User: A tryptophan sits on a strand in the site this minibinder is meant to cover, on a type III secretion protein from Pseudomonas.

The target is: MGPESFTAQLTQWLMGTEQDITLLEGDDAITLRRYPQCFLLCAQLTHQPPPTQSAMETWLRLGGASLAHFQGALSVEPSTGQLWLLQCAWQEANQAALFNQLESLLNQRDTWRSTAKRLAGTPPRLGPTPLRAQFY

The starting binder is: FSELEKELLEILKLPEDEAIEGSIKAVHREGKGALPAIEKLSKIFMKKLEEAKEKEEKGIDPKEARAKQKEYLLIGVKLNLMIAAAKNA

Backbone model:
Amino acid sequence: MGPESFTAQLTQWLMGTEQDITLLEGDDAITLRRYPQCFLLCAQLTHQPPPTQSAMETWLRLGGASLAHFQGALSVEPSTGQLWLLQCAWQEANQAALFNQLESLLNQRDTWRSTAKRLAGTPPRLGPTPLRAQFY
Amino acid sequence: FSELEKELLEILKLPEDEAIEGSIKAVHREGKGALPAIEKLSKIFMKKLEEAKEKEEKGIDPKEARAKQKEYLLIGVKLNLMIAAAKNA
Repeated sequence: MGPESFTAQLTQWLMGTEQDITLLEGDDAITLRRYPQCFLLCAQLTHQPPPTQSAMETWLRLGGASLAHFQGALSVEPSTGQLWLLQCAWQEANQAALFNQLESLLNQRDTWRSTAKRLAGTPPRLGPTPLRAQFY
Repeated sequence: FSELEKELLEILKLPEDEAIEGSIKAVHREGKGALPAIEKLSKIFMKKLEEAKEKEEKGIDPKEARAKQKEYLLIGVKLNLMIAAAKNA
């Protein structure tokens, strides 16, 4: 379904009281979750198979360093091992700001996927993502 | 540890869903003022991760060392969420 379908579904969810909504962009899950303080925006980053520990460490390093330029944080879904990008949209955001934050998160997802694919099999050169994970 | 640092350490021990909720509450309350505490903990757990990697490389309790690496990576993930949330607070 296209962006108009996402807008209608998200608007209906915002008017209701359901805790979660999951939207599908092809095979990619996009989940929003309601908390008293914020909406948690969640974008699926990886699919099967789950990443290895070494790959997860690489993703963590990229994600930490990327926080200078992106607002989404890497997360691990416990039941599947899949990686997600998470962002808090604090409750003072209006609907337009929420959509802009979601679009930004999805752009981050696409950028990280493209960067990881391009760097497969070569040492990464990560311009705007100095390794925040190096502090761990 | 400060009182905030102690609170964050307890949050880091929680299952993922509870840790996310606890992180949101703590960061909402503290705002950007939480960043020094979160960053200090990030440095501590990075050191622990590197120590666990060294133990595995040396063959010292390698199964335990690998399990600790995973534990510390997951803690790092939780701390990054806290940082991202705090920067936007």

How do they meet?

Expert: Everything said here about structures and binding comes from computational prediction, not measurement. That tryptophan, target Trp90, lies against Ile24, Val27 and His28 of binder helix 2, while binder helix 4 runs across the target's strands and neighboring helical surface. Each mutant is compared with the parent, meaning the best design so far.

User: Does the binder's His28→Gln mutant show enhanced affinity over the parent?

Expert: No, predicted affinity is diminished. Glutamine still touches target Gln37 and Trp90, but binder Ala85 loses contact with target Cys88. A flat ring may suit the tryptophan better than a flexible amide does.

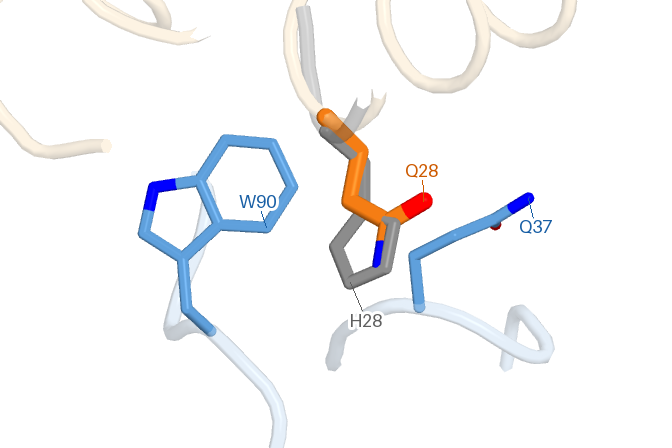
His28→Gln beside target Gln37 and Trp90, with the old side chain gray, the new one orange and target residues blue. The close-ups each come from a single predicted structure, whose polar contacts are dashed; the description keeps to bonds found in a majority of the models.

User: Is Ile83→Phe, in helix 4, harmful or helpful?

Expert: Neither, the predictions suggest. Both side chains rest on target Leu67. Binder Lys87 gains a hydrogen bond to that leucine's backbone, without evident benefit.

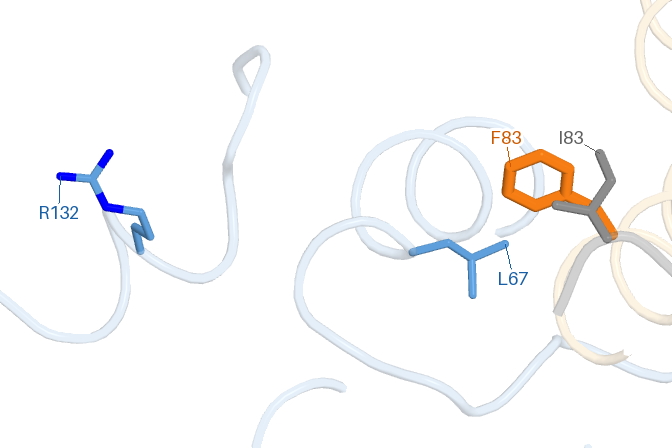
Ile83→Phe with target Leu67 and Arg132.

User: Does His28→Thr make the binder–target association less stable?

Expert: Yes, the modelled association becomes less stable. Threonine keeps target Gln37 but loses Trp90, and binder Ala85 again parts from target Cys88. The short, branched side chain seems a poor stand-in for a ring.

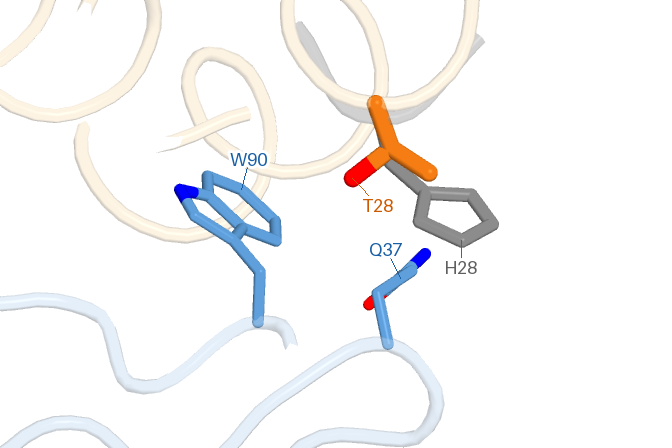
His28→Thr with target Gln37 and Trp90.

User: Does Asn80→Ser, in helix 4, enhance affinity?

Expert: No, computed affinity is comparable. Either residue only grazes the target around Leu60, Leu67 and Ala73. New contacts elsewhere, including a hydrogen bond from binder Asn88 to the backbone of target Cys88, bring no clear advantage.

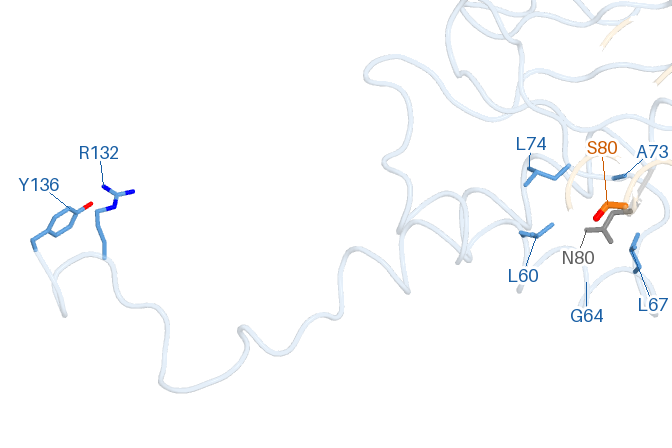
Asn80→Ser with target residues including Leu60, Leu67 and Ala73.

User: Does Ile24→Val hurt or help?

Expert: Neither, going by the prediction. Valine, a carbon shorter, keeps target Gln37, Cys38 and Trp90 but gives up Tyr35 and Cys88. Binder Ala85 loses its backbone hydrogen bond to target Trp90, while binder His28 gains one to target Glu92, perhaps compensating.

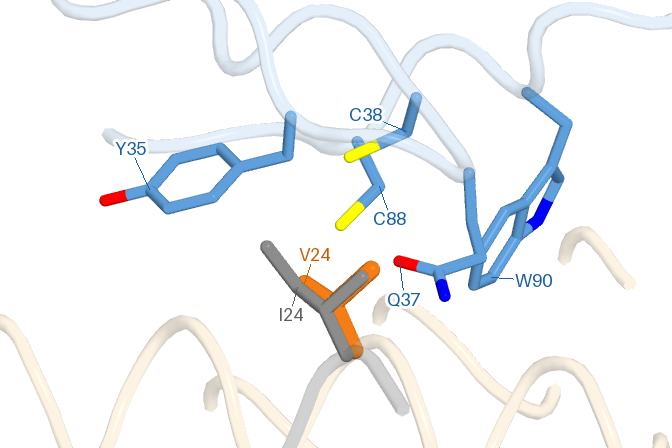
Ile24→Val with target Tyr35, Gln37, Cys38, Cys88 and Trp90.

User: Does Phe45→Leu, in helix 3, destabilize the association?

Expert: Yes, it is expected to be less stable. Neither residue has a lasting contact with the target, so the interface doesn't explain this. The ring might support the binder's own fold.

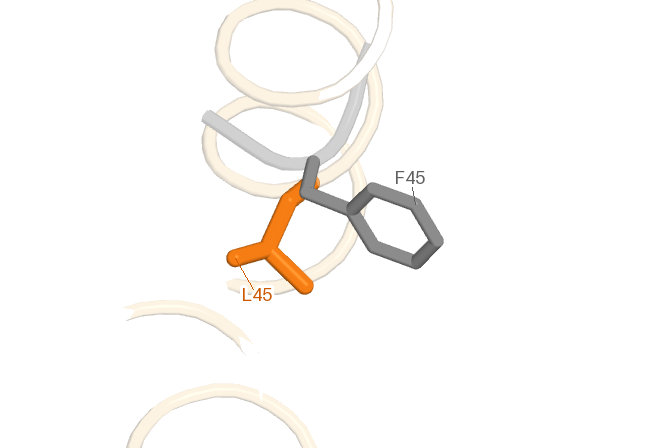
Phe45→Leu, with no target residue near enough to draw.

User: Does Leu81→Phe, in helix 4, show enhanced affinity over the parent?

Expert: Yes, predicted affinity is greatly enhanced, and this mutant becomes the parent. Leucine touches target Ala73 and Leu86; phenylalanine keeps both and also reaches Leu40 and Cys88. Its broad ring probably fills this hydrophobic patch on the strands more completely. Nearby packing shifts too: binder Ile20 gains target Leu86, for example, while binder Ile83 leaves target Leu67.

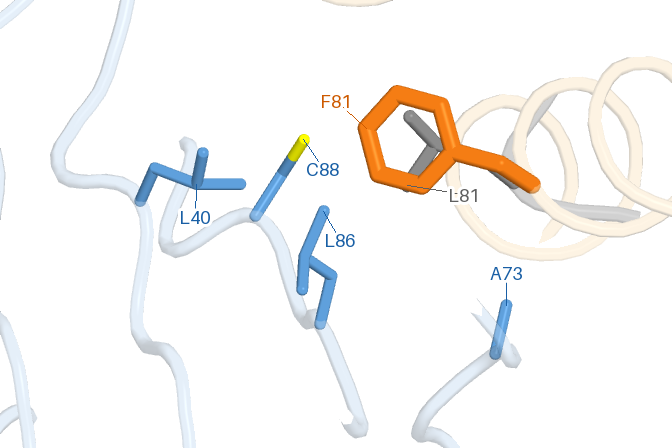
Leu81→Phe with target Leu40, Ala73, Leu86 and Cys88.

User: Is Phe81→Val harmful or helpful?

Expert: Very harmful, apparently, to predicted binding, so Phe81 stays. Valine holds only target Ala73, losing Leu40, Leu86 and Cys88, and the backbone hydrogen bond between binder Ala85 and target Trp90 disappears. Being hydrophobic seems insufficient here without the bulk to span the patch.

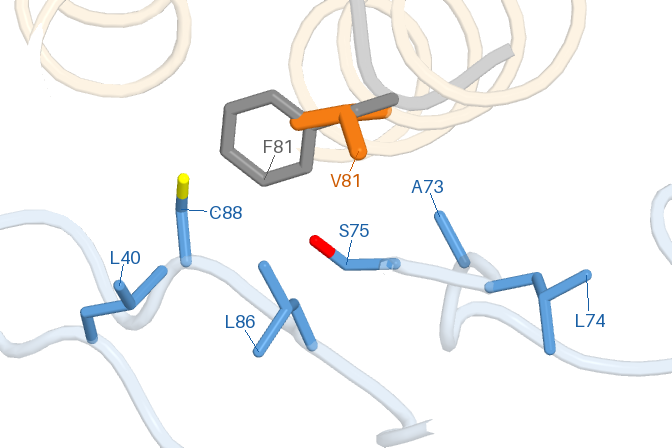
Phe81→Val with target residues including Leu40, Ala73, Leu86 and Cys88.

User: Does Val77→Ile, a turn away on helix 4, make the association less stable?

Expert: No, computed stability is about the same. Valine meets target Leu60, Leu74 and Ser75, whereas isoleucine retains only Leu74. The extra carbon finds no new partner.

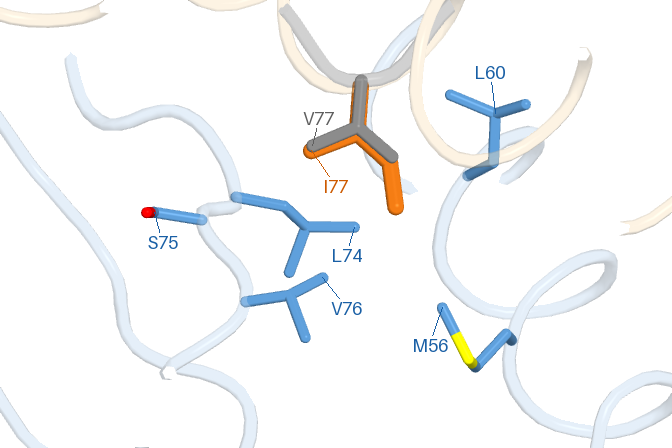
Val77→Ile with target Met56, Leu60, Leu74, Ser75 and Val76.

User: Is affinity enhanced by Val27→Phe?

Expert: No, it is predicted to diminish. The ring touches target Trp90 as valine does, and among other shifts binder Leu73 loses target Met56. Extra bulk here may disturb how the binder sits.

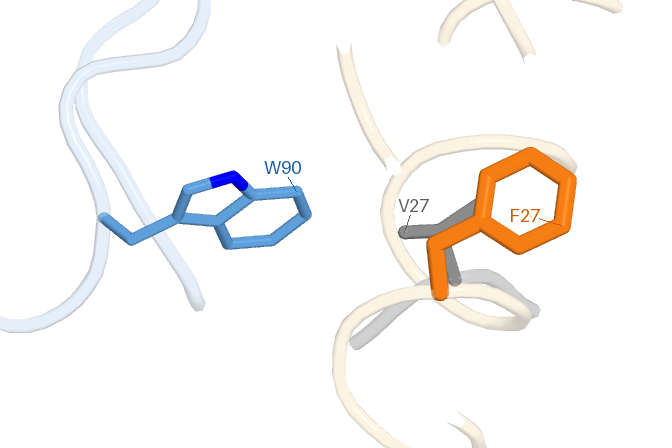
Val27→Phe with target Trp90.

User: Is Lys25→Arg, in helix 2, harmful or helpful?

Expert: Neither, as modelled. Both positively charged side chains merely brush target Gln37, so the substitution changes little at the interface.

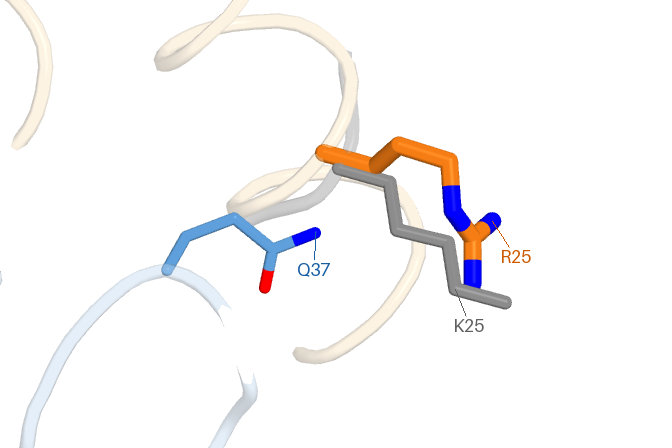
Lys25→Arg with target Gln37.

User: Does His28→Phe weaken the association?

Expert: No, predicted stability is much the same. Phenylalanine preserves the contacts with target Gln37 and Trp90. Since glutamine and threonine both fare worse, the useful feature is probably an aromatic ring rather than histidine's polarity.

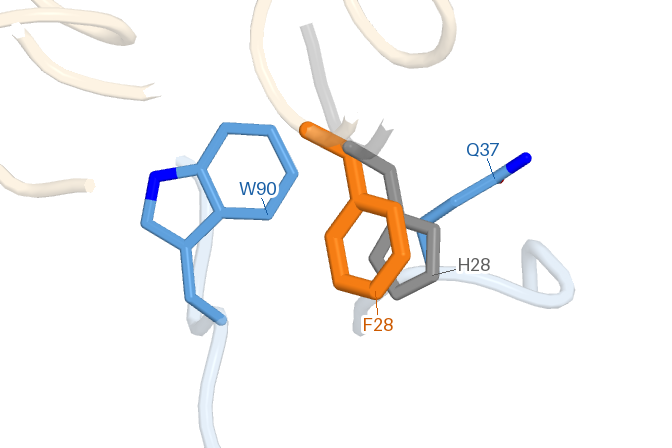
His28→Phe with target Gln37 and Trp90.

User: Does Lys53→Tyr, in helix 3, improve on the parent's affinity?

Expert: No, expected affinity is comparable. The salt bridge to target Glu57 becomes a hydrogen bond, tyrosine touches target Pro128, and a positive charge near target Arg61 is removed. Binder Glu50 also loses both its salt bridge with target Arg61 and its unfavorable closeness to target Glu57. These effects may cancel.

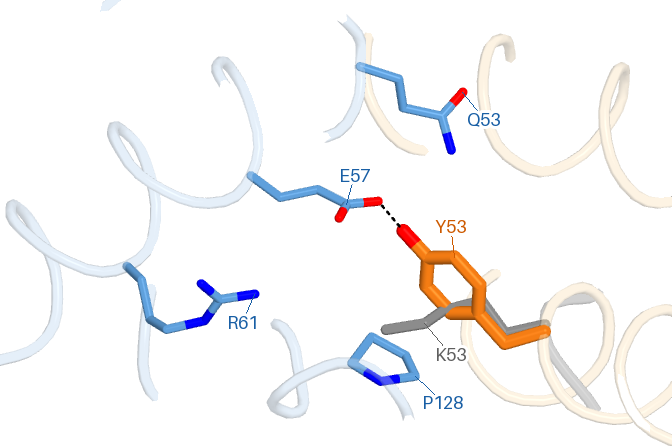
Lys53→Tyr with target Gln53, Glu57, Arg61 and Pro128.

User: Does Asn80→Val help or harm?

Expert: Apparently neither, in the predictions. Valine keeps the contact that asparagine makes with target Leu60 in this parent and adds target Phe135. Together with the serine mutant, this suggests a position tolerant of smallish side chains, polar or not.

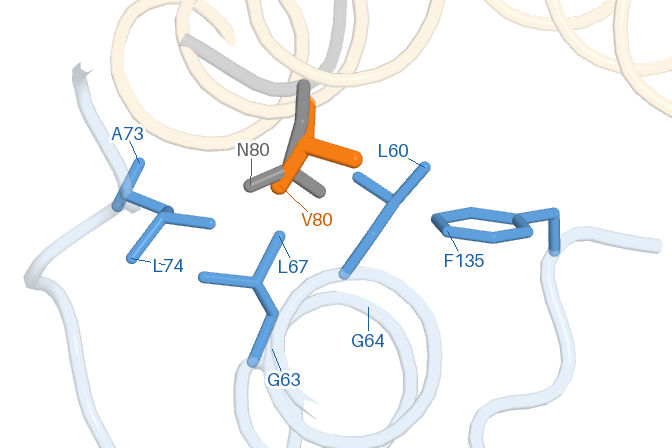
Asn80→Val with target residues including Leu60, Leu67 and Phe135.

User: Is the association less stable with Arg66→Ser, in helix 4?

Expert: No, modelled stability hardly changes. Arginine and serine alike only skim target Gln53, so the long charged side chain seems to contribute little.

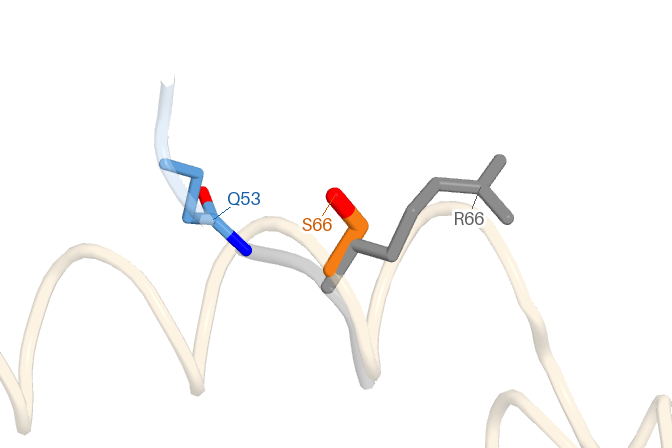
Arg66→Ser with target Gln53.

User: Does the Lys25→Glu mutant show enhanced affinity?

Expert: No, it is computed to be comparable. Glutamate, like lysine, scarcely reaches target Gln37. With either charge tolerated, this position probably lies too far toward the rim to matter much.

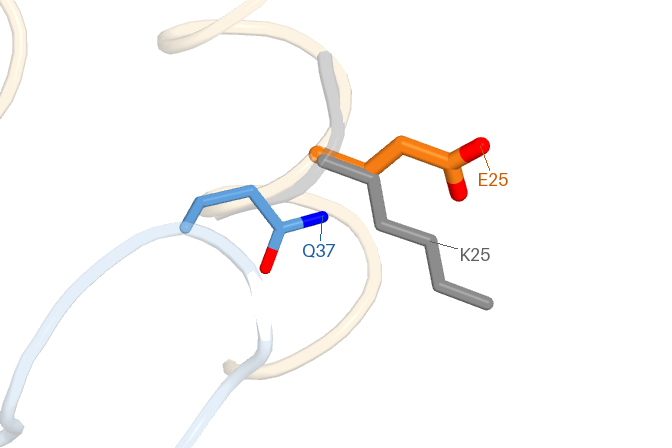
Lys25→Glu with target Gln37.

User: Is Val77→Phe harmful or helpful?

Expert: Helpful, according to the prediction, and this mutant becomes the parent. Phenylalanine keeps target Leu60 and Leu74, gives up Ser75, and adds Met56, Trp59 and Val76. The ring appears to bridge the target's helix and strand in a way that valine and isoleucine cannot match. A new salt bridge between binder Asp17 and target Arg33 may also contribute.

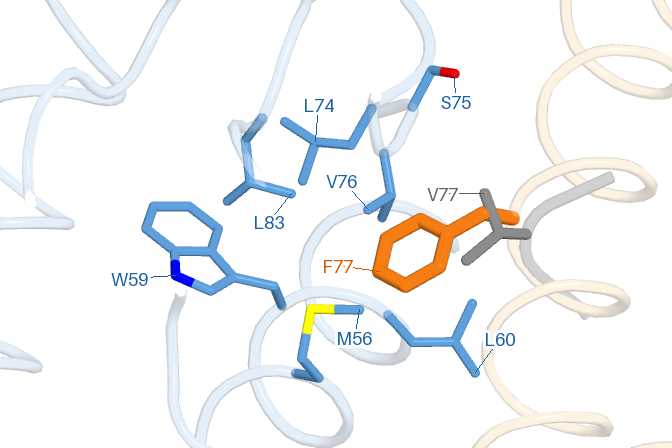
Val77→Phe with target residues including Met56, Trp59, Leu60, Leu74 and Val76.

User: Which design ranks best overall?

Expert: The one carrying Leu81→Phe and Val77→Phe, whose predicted binding is far better than the starting binder's. No other substitution is carried forward.

Its sequence is: FSELEKELLEILKLPEDEAIEGSIKAVHREGKGALPAIEKLSKIFMKKLEEAKEKEEKGIDPKEARAKQKEYLLIGFKLNFMIAAAKNA

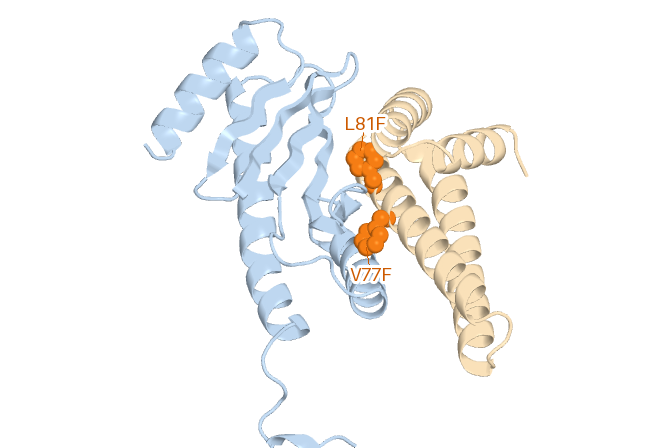
The whole final complex, with the target pale blue, the binder pale orange and the side chains from Val77→Phe and Leu81→Phe as orange spheres.

User: What does this target want from a binder?

Expert: The predictions favor large aromatic side chains on neighboring turns of binder helix 4. Phe81 gives the larger gain, covering target Leu40, Ala73, Leu86 and Cys88, while binder Phe77 lies between target Met56, Trp59 and Leu60 on one side and Leu74 and Val76 on the other.

Around target Trp90, they favor a ring at binder position 28, either histidine or phenylalanine, a compact valine at 27, and isoleucine or valine at 24. Binder positions 25, 53, 66, 80 and 83 accept the substitutions tried with little predicted effect.

They argue against shrinking binder Phe81, replacing the ring at 28 with glutamine or threonine, putting phenylalanine at 27, or trading Phe45 for leucine away from the interface. Added bulk appears to pay where it reaches more of the hydrophobic surface at the center of the site.